Designing a Minibinder for a DUF2726 Domain-Containing Protein from Salmonella enterica

What do you set against a tyrosine that sits on a strand with arginines and lysines all around it? That tyrosine belongs to the target, a DUF2726 domain-containing protein from Salmonella enterica, and the site also offers a few aspartates and further tyrosines. Every structure and every binding outcome described here is the output of a model; none has been measured.

Target sequence: MTSVFKGKLITLLEHTFYSGRDKVTFDYVFAAKMKDAGLSITRKFRVDLENGGYRYVDYLITSSDGDRCAIEVDKSHHRDRSVNKIRRLGNLGIPGFVLLRYGKEPLRYSVDGVDVIRATPFR

Starting binder sequence: SMREVFEDLEELFRAYERIEANPALTPEVREELLELTAIDTVAAQLEHAEVLRAGGASPEEERRESRELYRLLERRYGPEVMGFIEAESRRLQ

Predicted complex (target, then binder):
Amino acid sequence: MTSVFKGKLITLLEHTFYSGRDKVTFDYVFAAKMKDAGLSITRKFRVDLENGGYRYVDYLITSSDGDRCAIEVDKSHHRDRSVNKIRRLGNLGIPGFVLLRYGKEPLRYSVDGVDVIRATPFR
Amino acid sequence: SMREVFEDLEELFRAYERIEANPALTPEVREELLELTAIDTVAAQLEHAEVLRAGGASPEEERRESRELYRLLERRYGPEVMGFIEAESRRLQ
């Protein structure tokens, strides 16, 4: 499923600088960037599983128009859990991707139909 | 993996130490950073439990390991962060 909002978010994040610091600093800068772009964030969005279990996705980003996109944040490489959560949300009609917060070079690939991108780690 | 969980936790402990050691932070920014530290720590606690279950841990093993993790958090964090951890855990229930 292709989403215009998801594509805009990916473009926004590909040009966002962060220092490659710890997760807390990333989350602080990330939240500020979303607010500056006029976007709302929901931390730890609940995804219910068919067998009565549930998982939390790191972020749900909502535009003023009500468009939504889920983001799982991983360090250097995607986690299978992150891909699975995003895939499940995609099956429910909520687009999403995995964002890598650490690394030395740009990176973009797909796993099981789920996009994985790296935030710009320089500066 | 469990290695990734504890790598994440160690990163959080170092972030906490940097926050506590930074006299330039306003009280408002300091509190926000400590709250984010707690939110991310609770996420690590959830992943810790999931990794144990996926690895076949018995309910007794899971309880024991979760108690050990909580004691580690109490040793590495101060009461303000532990309070935020407890609040976040309640929010997610």

The tyrosine is the target's Tyr56. The starting binder is a small helical protein that meets the site mainly with helices 1 and 2. Its Leu46 and Leu92 rest against Tyr56, its Leu33 and Leu36 cover the target's Tyr28, and its acidic residues pair with basic ones: Glu11 with Lys75 and Arg101, Asp8 with Arg79. In each round, substitutions are made in the parent sequence, the best design so far. Try to predict each answer before reading it.

1. Val29 lies on binder helix 2 and makes only light contact with the target's Tyr28. What happens if this nonpolar residue becomes a polar amide, p.Val29Asn? Result: the modelled interface deteriorates badly, and the parent sequence stays as it is. The model settles on no reliable placement for Asn29, so no new contacts can be read. The polarity may be unwelcome here, but so slight a contact does not explain so large a loss.

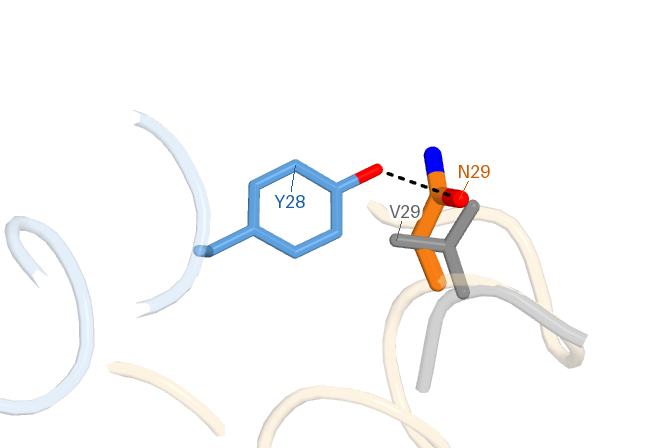
Close-up of p.Val29Asn beside the target's Tyr28, with the old side chain gray, the new one orange and the target blue. Throughout, dashed lines are the polar contacts of just the one model drawn; the description keeps to bonds found in a majority of the models.

2. Glu11, on helix 1, touches the target's Asp22, hydrogen-bonds to the backbone of Lys23 and forms salt bridges with Lys75 and Arg101. Leu33, on helix 2, covers Val24 and Tyr28. Can p.Glu11Val and p.Leu33Phe, made together, replace charge with grease and add an aromatic ring? Result: the variant ranks far worse and is set aside. Neither new residue has a trustworthy position. Valine cannot pair with basic residues, which probably hurts, though the share due to Phe33 is unknown.

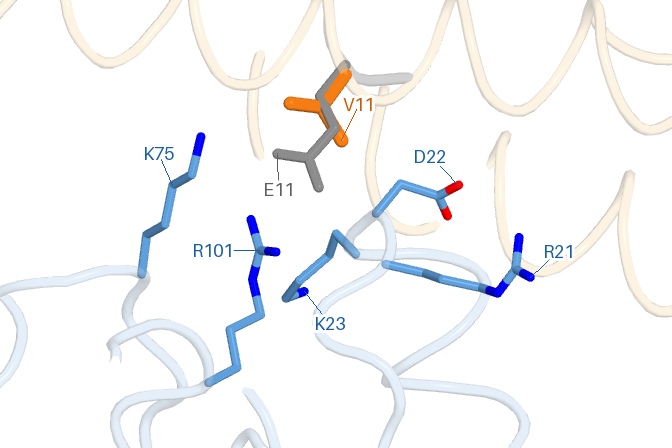
Close-up of p.Glu11Val, laid onto the earlier design's pose, with the target's Arg21, Asp22, Lys23, Lys75 and Arg101.

3. Suppose the charge at the same position is reversed. This round pairs p.Glu11Arg with p.Leu92Gln; Leu92, on helix 4, rests against the target's Tyr56 and hydrogen-bonds to it through its own backbone. Does the site accept the exchange? Result: it is expected to be a much weaker binder, so the parent sequence stands. The new contacts cannot be resolved. An arginine facing Lys75 and Arg101 would likely be repelled, but Gln92 may also contribute.

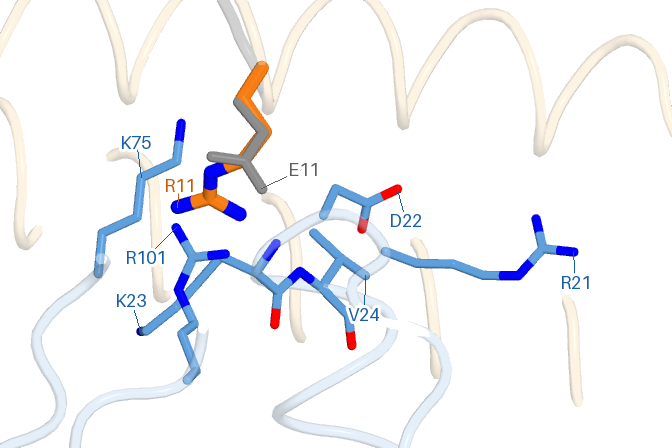
Close-up of p.Glu11Arg, laid onto the earlier design's pose, with the target's Arg21, Asp22, Lys23, Val24, Lys75 and Arg101.

4. Now consider a gentler change on helix 1. Asp8 forms a salt bridge with the target's Arg79, and Glu4 only grazes that same arginine. If p.Asp8Glu keeps the charge on a longer side chain while p.Glu4Ala removes one, does the pairing survive? Result: the pair is predicted to diminish binding severely, and neither substitution is kept. The model gives no dependable view of either residue. Losing an acid near Arg79 may matter, yet the contacts do not account for the size of the drop.

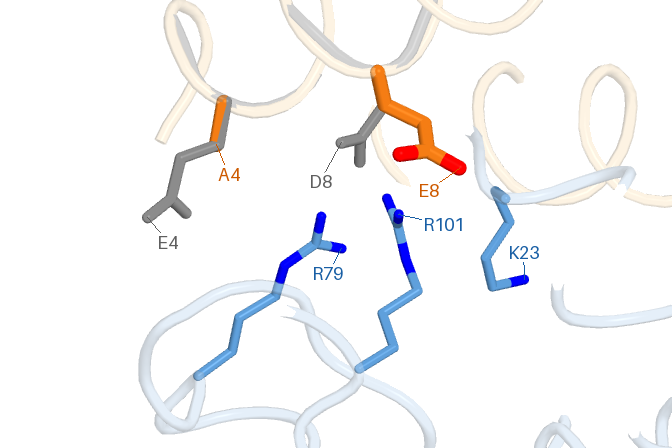
Close-up of p.Asp8Glu and p.Glu4Ala, laid onto the earlier design's pose, with the target's Lys23, Arg79 and Arg101.

5. Ala15 is a small residue on helix 1, set against the target's Asp22 and Val24. Is there room, and use, for a larger polar side chain, p.Ala15Asn? Result: the modelled interface collapses in rank, and alanine remains in the parent sequence. Where Asn15 would sit is unclear. Since this substitution is made alone, the loss belongs to it, and the likeliest reason is size: there may be little space beyond alanine.

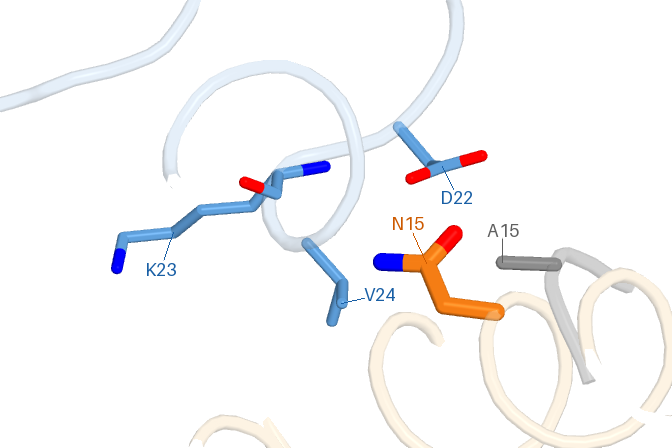
Close-up of p.Ala15Asn with the target's Asp22, Lys23 and Val24.

6. Return to Tyr56. Leu46, on helix 2, lies against it with a purely nonpolar side chain. What if that becomes an aromatic ring that can also hydrogen-bond, p.Leu46His, while p.Glu60Ala changes a helix 3 residue with no steady contact to the target? Result: this variant ranks better, and both substitutions enter the parent sequence. His46 touches Tyr54 and Tyr56 and hydrogen-bonds to the backbone of Tyr54. Nearby, Asp8 gains a salt bridge with Arg81, Asp40 gains one with Lys44, and Leu36 reaches Arg43; Glu47 loses Arg79, and Leu92 loses its backbone bond to Tyr56. Histidine's mix of aromatic and polar character probably suits this spot, though Ala60 was not tested apart.

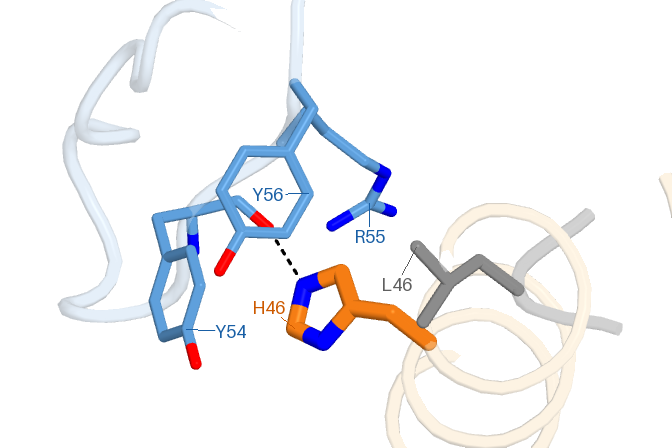
Close-up of p.Leu46His with the target's Tyr54, Arg55 and Tyr56.

7. Glu47, one helix 2 residue further on, now forms salt bridges with the target's Arg55 and Arg81, and Glu32 lies against Tyr28. Could bulk do more than charge, with p.Glu47Trp and p.Glu32Leu together? Result: binding is predicted to fall steeply, and the parent sequence is unchanged. No reliable contacts emerge for Trp47 or Leu32. The pair removes two negative charges from a strongly basic neighborhood, a plausible cause that cannot be divided between them.

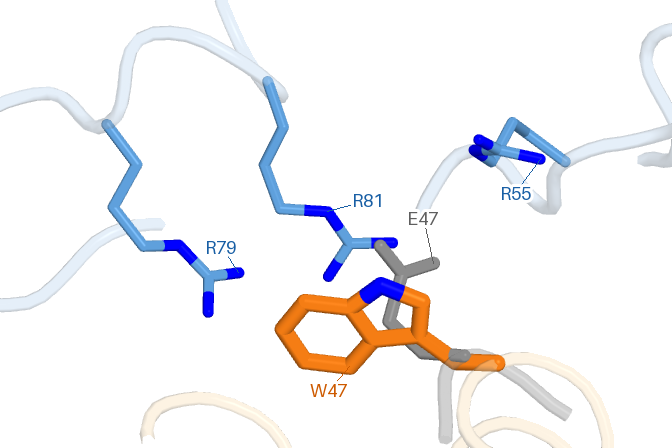
Close-up of p.Glu47Trp with the target's Arg55, Arg79 and Arg81.

8. How much of Glu11's value lies in its charge, and how much in its shape? Glutamine is nearly the same size but neutral. Here p.Glu11Gln comes with p.Leu92Tyr, where Leu92 rests against Tyr56 and Glu11 still holds Asp22, the Lys23 backbone and Arg101. Result: the variant is expected to bind far more weakly, and it goes no further. Neither replacement can be placed with confidence. The lost negative charge opposite Arg101 is a reasonable suspect, with Tyr92 a possible accomplice.

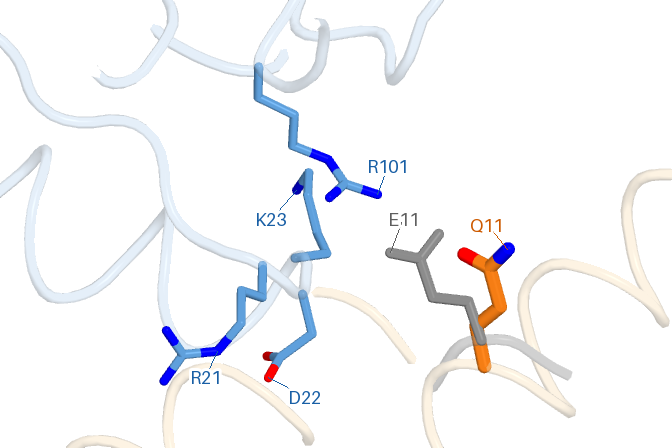
Close-up of p.Glu11Gln with the target's Arg21, Asp22, Lys23 and Arg101.

9. The target is not basic everywhere. Binder Arg18, on helix 1, lies along Asp22 and forms a salt bridge with it, while Glu7 only brushes Arg79. What do p.Arg18His and p.Glu7Asp do together? Result: the interface ranks much worse, and the old residues stay. Neither His18 nor Asp7 keeps steady contact with the target. Histidine is mostly uncharged at neutral pH, so the lost pairing with Asp22 probably matters, although Asp7 shares the round.

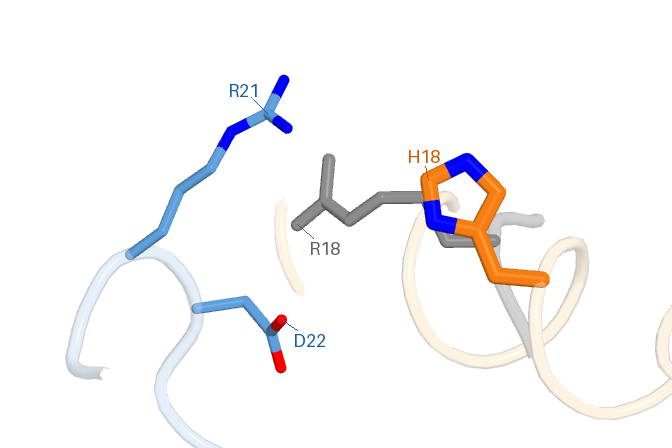
Close-up of p.Arg18His with the target's Arg21 and Asp22.

10. Might a ring do at position 11 what it did at position 46? This round joins p.Glu11His to p.Leu92Asp. The first removes the side chain that bridges to Arg101 and bonds to the Lys23 backbone; the second puts an acid where leucine covers Tyr56. Result: a severe decline is predicted, and the parent sequence holds. The model leaves both new residues without a convincing position. Histidine offers no negative charge for Arg101, which may explain part of the loss, with Asp92's part unknown.

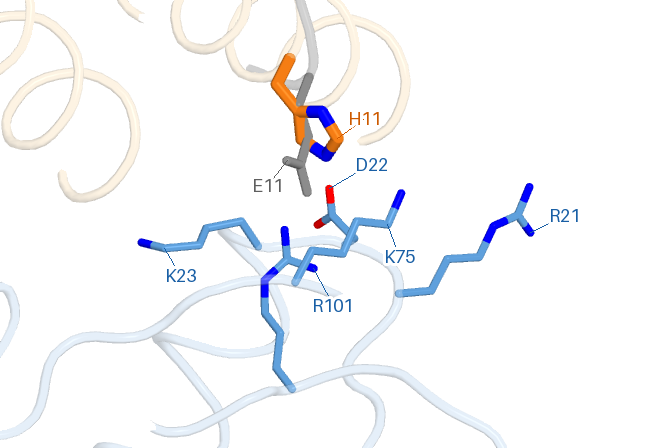
Close-up of p.Glu11His with the target's Arg21, Asp22, Lys23, Lys75 and Arg101.

11. If a polar residue is tried at position 15, why not a long nonpolar one? Ala15 still touches Asp22 and Val24. The round combines p.Ala15Met with p.Glu47Lys, which turns a partner of Arg55 and Arg81 into another positive charge. Result: the modelled interface deteriorates heavily, and nothing is carried forward. Contacts for Met15 and Lys47 remain undefined. Crowding at 15 and repulsion at 47 are both plausible, and this test cannot separate them.

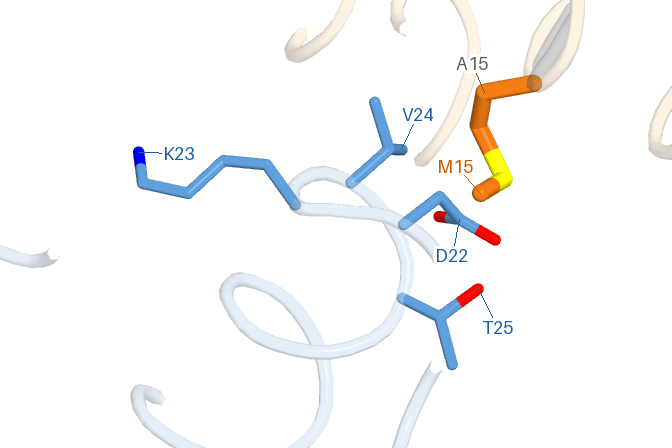
Close-up of p.Ala15Met, laid onto the earlier design's pose, with the target's Asp22, Lys23, Val24 and Thr25.

12. Leu36, on helix 2, covers the target's Asp27, Tyr28 and Arg43. Ile19, on helix 1, has only a faint touch on Val24. Would charges serve better, with p.Leu36Glu and p.Ile19Arg? Result: the answer is a much lower rank, and both nonpolar residues are retained. No secure pose shows what the charges meet. Glu36 would bring a negative charge near Asp27 and give up nonpolar cover over Tyr28, a likely but unisolated cost.

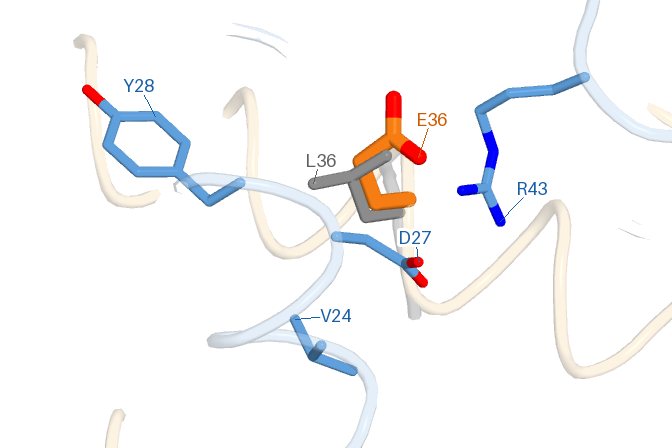
Close-up of p.Leu36Glu, laid onto the earlier design's pose, with the target's Val24, Asp27, Tyr28 and Arg43.

13. Let position 47 be tested by itself. p.Glu47Gln keeps nearly the same size and removes only the charge that pairs with Arg55 and Arg81. Is shape enough? Result: on its own, this substitution makes the design a far weaker predicted binder, and Glu47 stays. Gln47 has no dependable contacts to report. In this parent sequence, the missing negative charge beside two arginines is the simplest explanation.

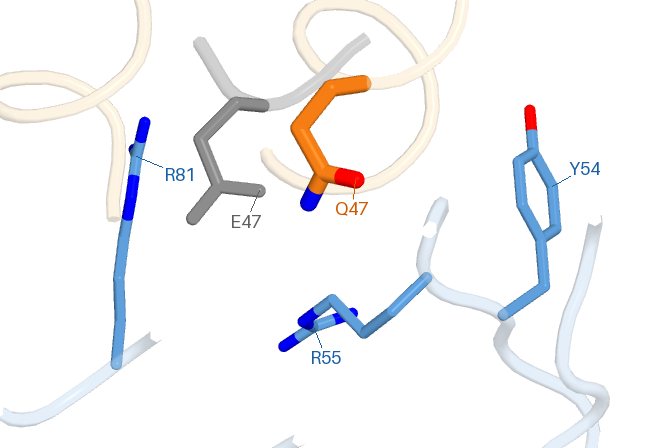
Close-up of p.Glu47Gln with the target's Tyr54, Arg55 and Arg81.

14. Does His11 fare differently if its partner is neutral? This round repeats p.Glu11His but joins it to p.Leu92Asn, an uncharged polar residue in place of the leucine on Tyr56. Glu11's bridge to Arg101 and its bond to the Lys23 backbone are again at stake. Result: the outlook is again very poor, and the parent sequence does not move. The new side chains stay unresolved. Loss of the acid at 11 fits this outcome, but a polar residue at 92 could also be to blame.

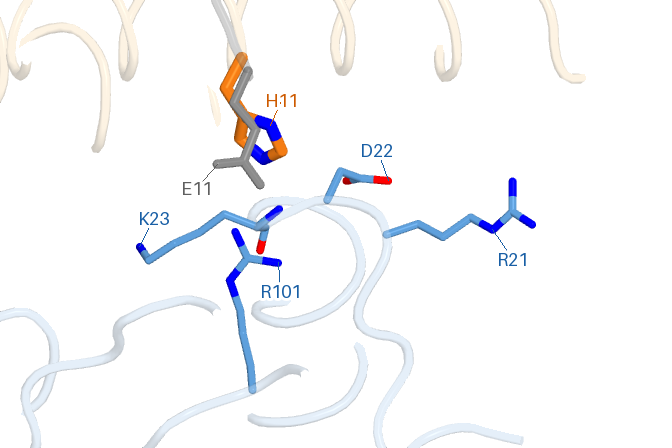
Close-up of p.Glu11His with the target's Arg21, Asp22, Lys23 and Arg101.

15. Ala43, on helix 2, rests against the target's Lys44. Can it grow slightly, p.Ala43Val, while p.Glu47Pro replaces the acid facing Arg55 and Arg81? Result: the variant drops far down the ranking, and it is discarded. Its contacts cannot be read with any assurance. Proline has no charge to offer the arginines and fits poorly within a helix, so it is a natural suspect, but Val43 is not cleared.

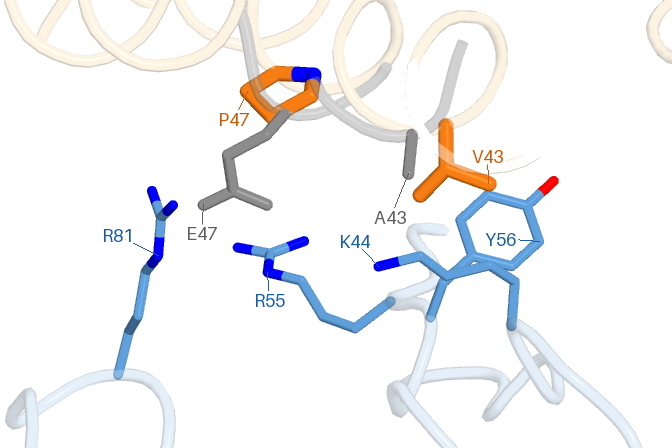
Close-up of p.Ala43Val and p.Glu47Pro with the target's Lys44, Arg55, Tyr56 and Arg81.

16. What if Leu36 stays nonpolar and only changes shape? The round makes p.Leu36Ile, over Asp27, Tyr28 and Arg43, together with p.Glu7Arg, at a residue that hardly meets Arg79. Result: the modelled interface is worse, though not drastically so, and the parent sequence is kept. Ile36 holds its old contacts and adds Val24, and Leu92 regains its backbone bond to Tyr56. Against that, Arg7 finds no steady partner, Glu4 leaves Arg79, and Glu11 loses Asp22 and the Lys23 backbone. The added positive charge near Arg79 may be the problem.

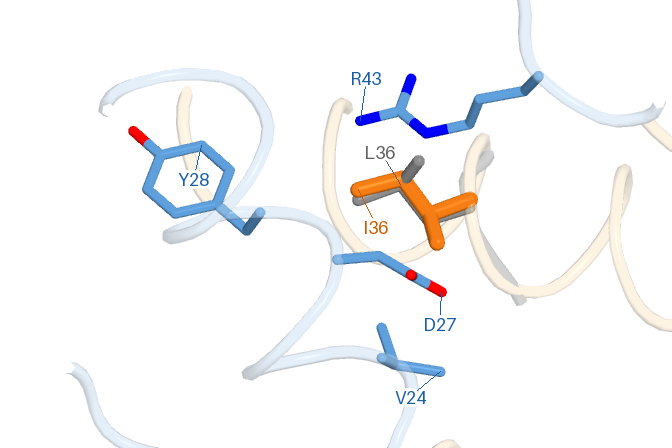
Close-up of p.Leu36Ile with the target's Val24, Asp27, Tyr28 and Arg43.

17. Asp40, on helix 2, forms salt bridges with the target's Lys23 and Lys44 but also sits near Asp27, a like charge. Glu47 pairs with Arg55 and Arg81. What follows if both acids go, through p.Asp40Ala and p.Glu47Gln? Result: the variant ranks better, and the two substitutions join the parent sequence. Ala40 has no steady contact, while Gln47 rests against Arg81. Glu4 now bridges to Arg79 and Glu50 to Arg81, and Leu92 regains its backbone bond to Tyr56; Asp8 loses Arg81, Arg18 its packing against Asp22, and His46 its bond to Tyr54. Since Gln47 alone did badly, Ala40 makes the difference beside it, perhaps by relieving repulsion from Asp27.

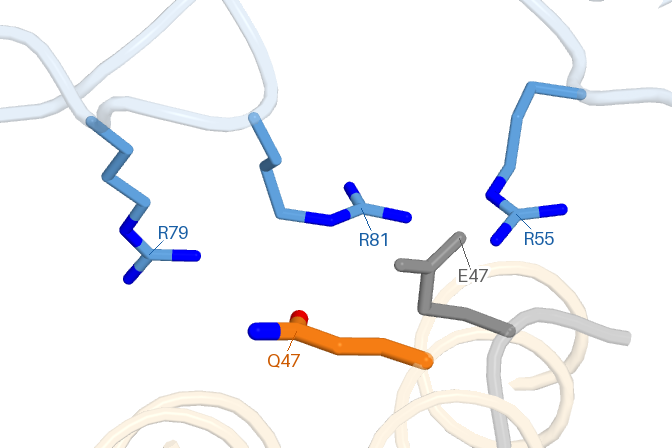
Close-up of p.Glu47Gln with the target's Arg55, Arg79 and Arg81.

18. Ala40 now touches nothing steadily, with Lys23, Asp27, Lys44, Asp58 and Tyr59 of the target nearby. Can a large aromatic side chain use that space, p.Ala40Trp? Result: the substitution is predicted to boost binding, and tryptophan is adopted. Trp40 lies against Lys23, Lys44, Asp58 and Tyr59 and forms a hydrogen bond with Asp27. It was made alone, so the gain is its own, and its broad aromatic surface is the probable reason.

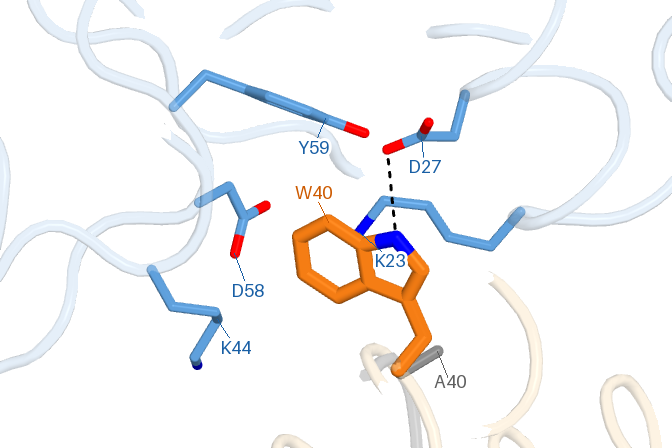
Close-up of p.Ala40Trp with the target's Lys23, Asp27, Lys44, Asp58 and Tyr59.

19. Last, look at both sides of Trp40's helix. Ile39 lies against the target's Arg43, and His46 against Tyr56. Does p.Ile39Gln help, with p.His46Leu restoring the original leucine? Result: the pair ranks worse, and the parent sequence remains. Gln39 keeps only a trace of contact with Arg43, while Leu46 still covers Tyr56. Weakened nonpolar cover over Arg43 is the clearest visible loss, but the return to leucine may also count.

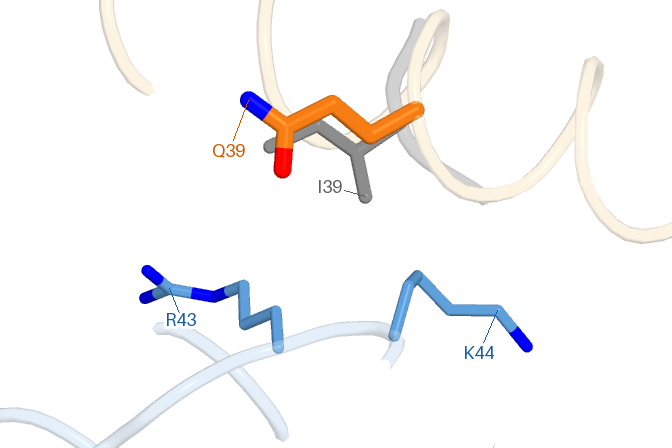
Close-up of p.Ile39Gln with the target's Arg43 and Lys44.

The best design is therefore the one reached with Trp40. It differs from the start by p.Asp40Trp, p.Leu46His, p.Glu47Gln and p.Glu60Ala, and it ranks far better in the predictions. Whether it binds in reality is unknown.

Final binder sequence: SMREVFEDLEELFRAYERIEANPALTPEVREELLELTAIWTVAAQHQHAEVLRAGGASPAEERRESRELYRLLERRYGPEVMGFIEAESRRLQ

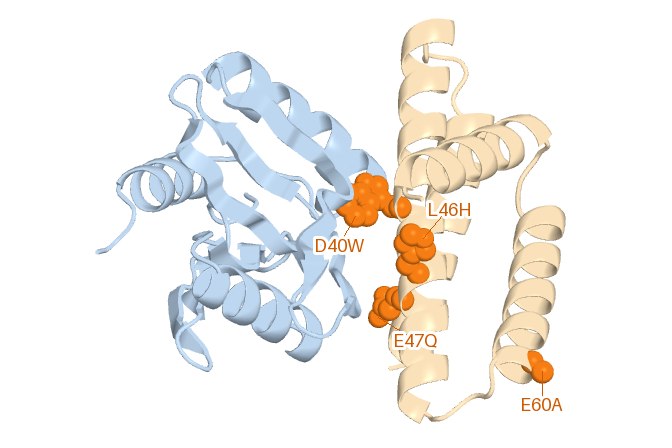
The whole final complex, with the target pale blue, the binder pale orange and the side chains that differ from the start shown as orange spheres.

What, then, does this target seem to want? The predictions favor acids facing its basic residues: Glu11 toward Lys75 and Arg101, Asp8 and Glu4 toward Arg79, and Glu50 toward Arg81. Every replacement tried at 11 did badly, though always with a partner. They also favor a positive charge at 18, facing Asp22.

Along the middle of helix 2, they favor nonpolar residues at 33, 36 and 39, covering Val24, Tyr28 and Arg43, and a broad aromatic at 40, the best supported gain. Position 46 seems to prefer histidine over leucine against Tyr56, but neither comparison isolates it. Leucine at 92 also looks worth keeping, again without a clean test.

What should be avoided? Keep position 15 small, since asparagine alone failed there in the model, and keep 29 nonpolar. Do not place an acid near Asp27 without weighing the repulsion. Treat 47 as dependent on its surroundings: glutamine was predicted to be harmful while Asp40 was present and acceptable once it was gone. The broader lesson is to judge a side chain together with its neighbors, because the same substitution can fall on either side.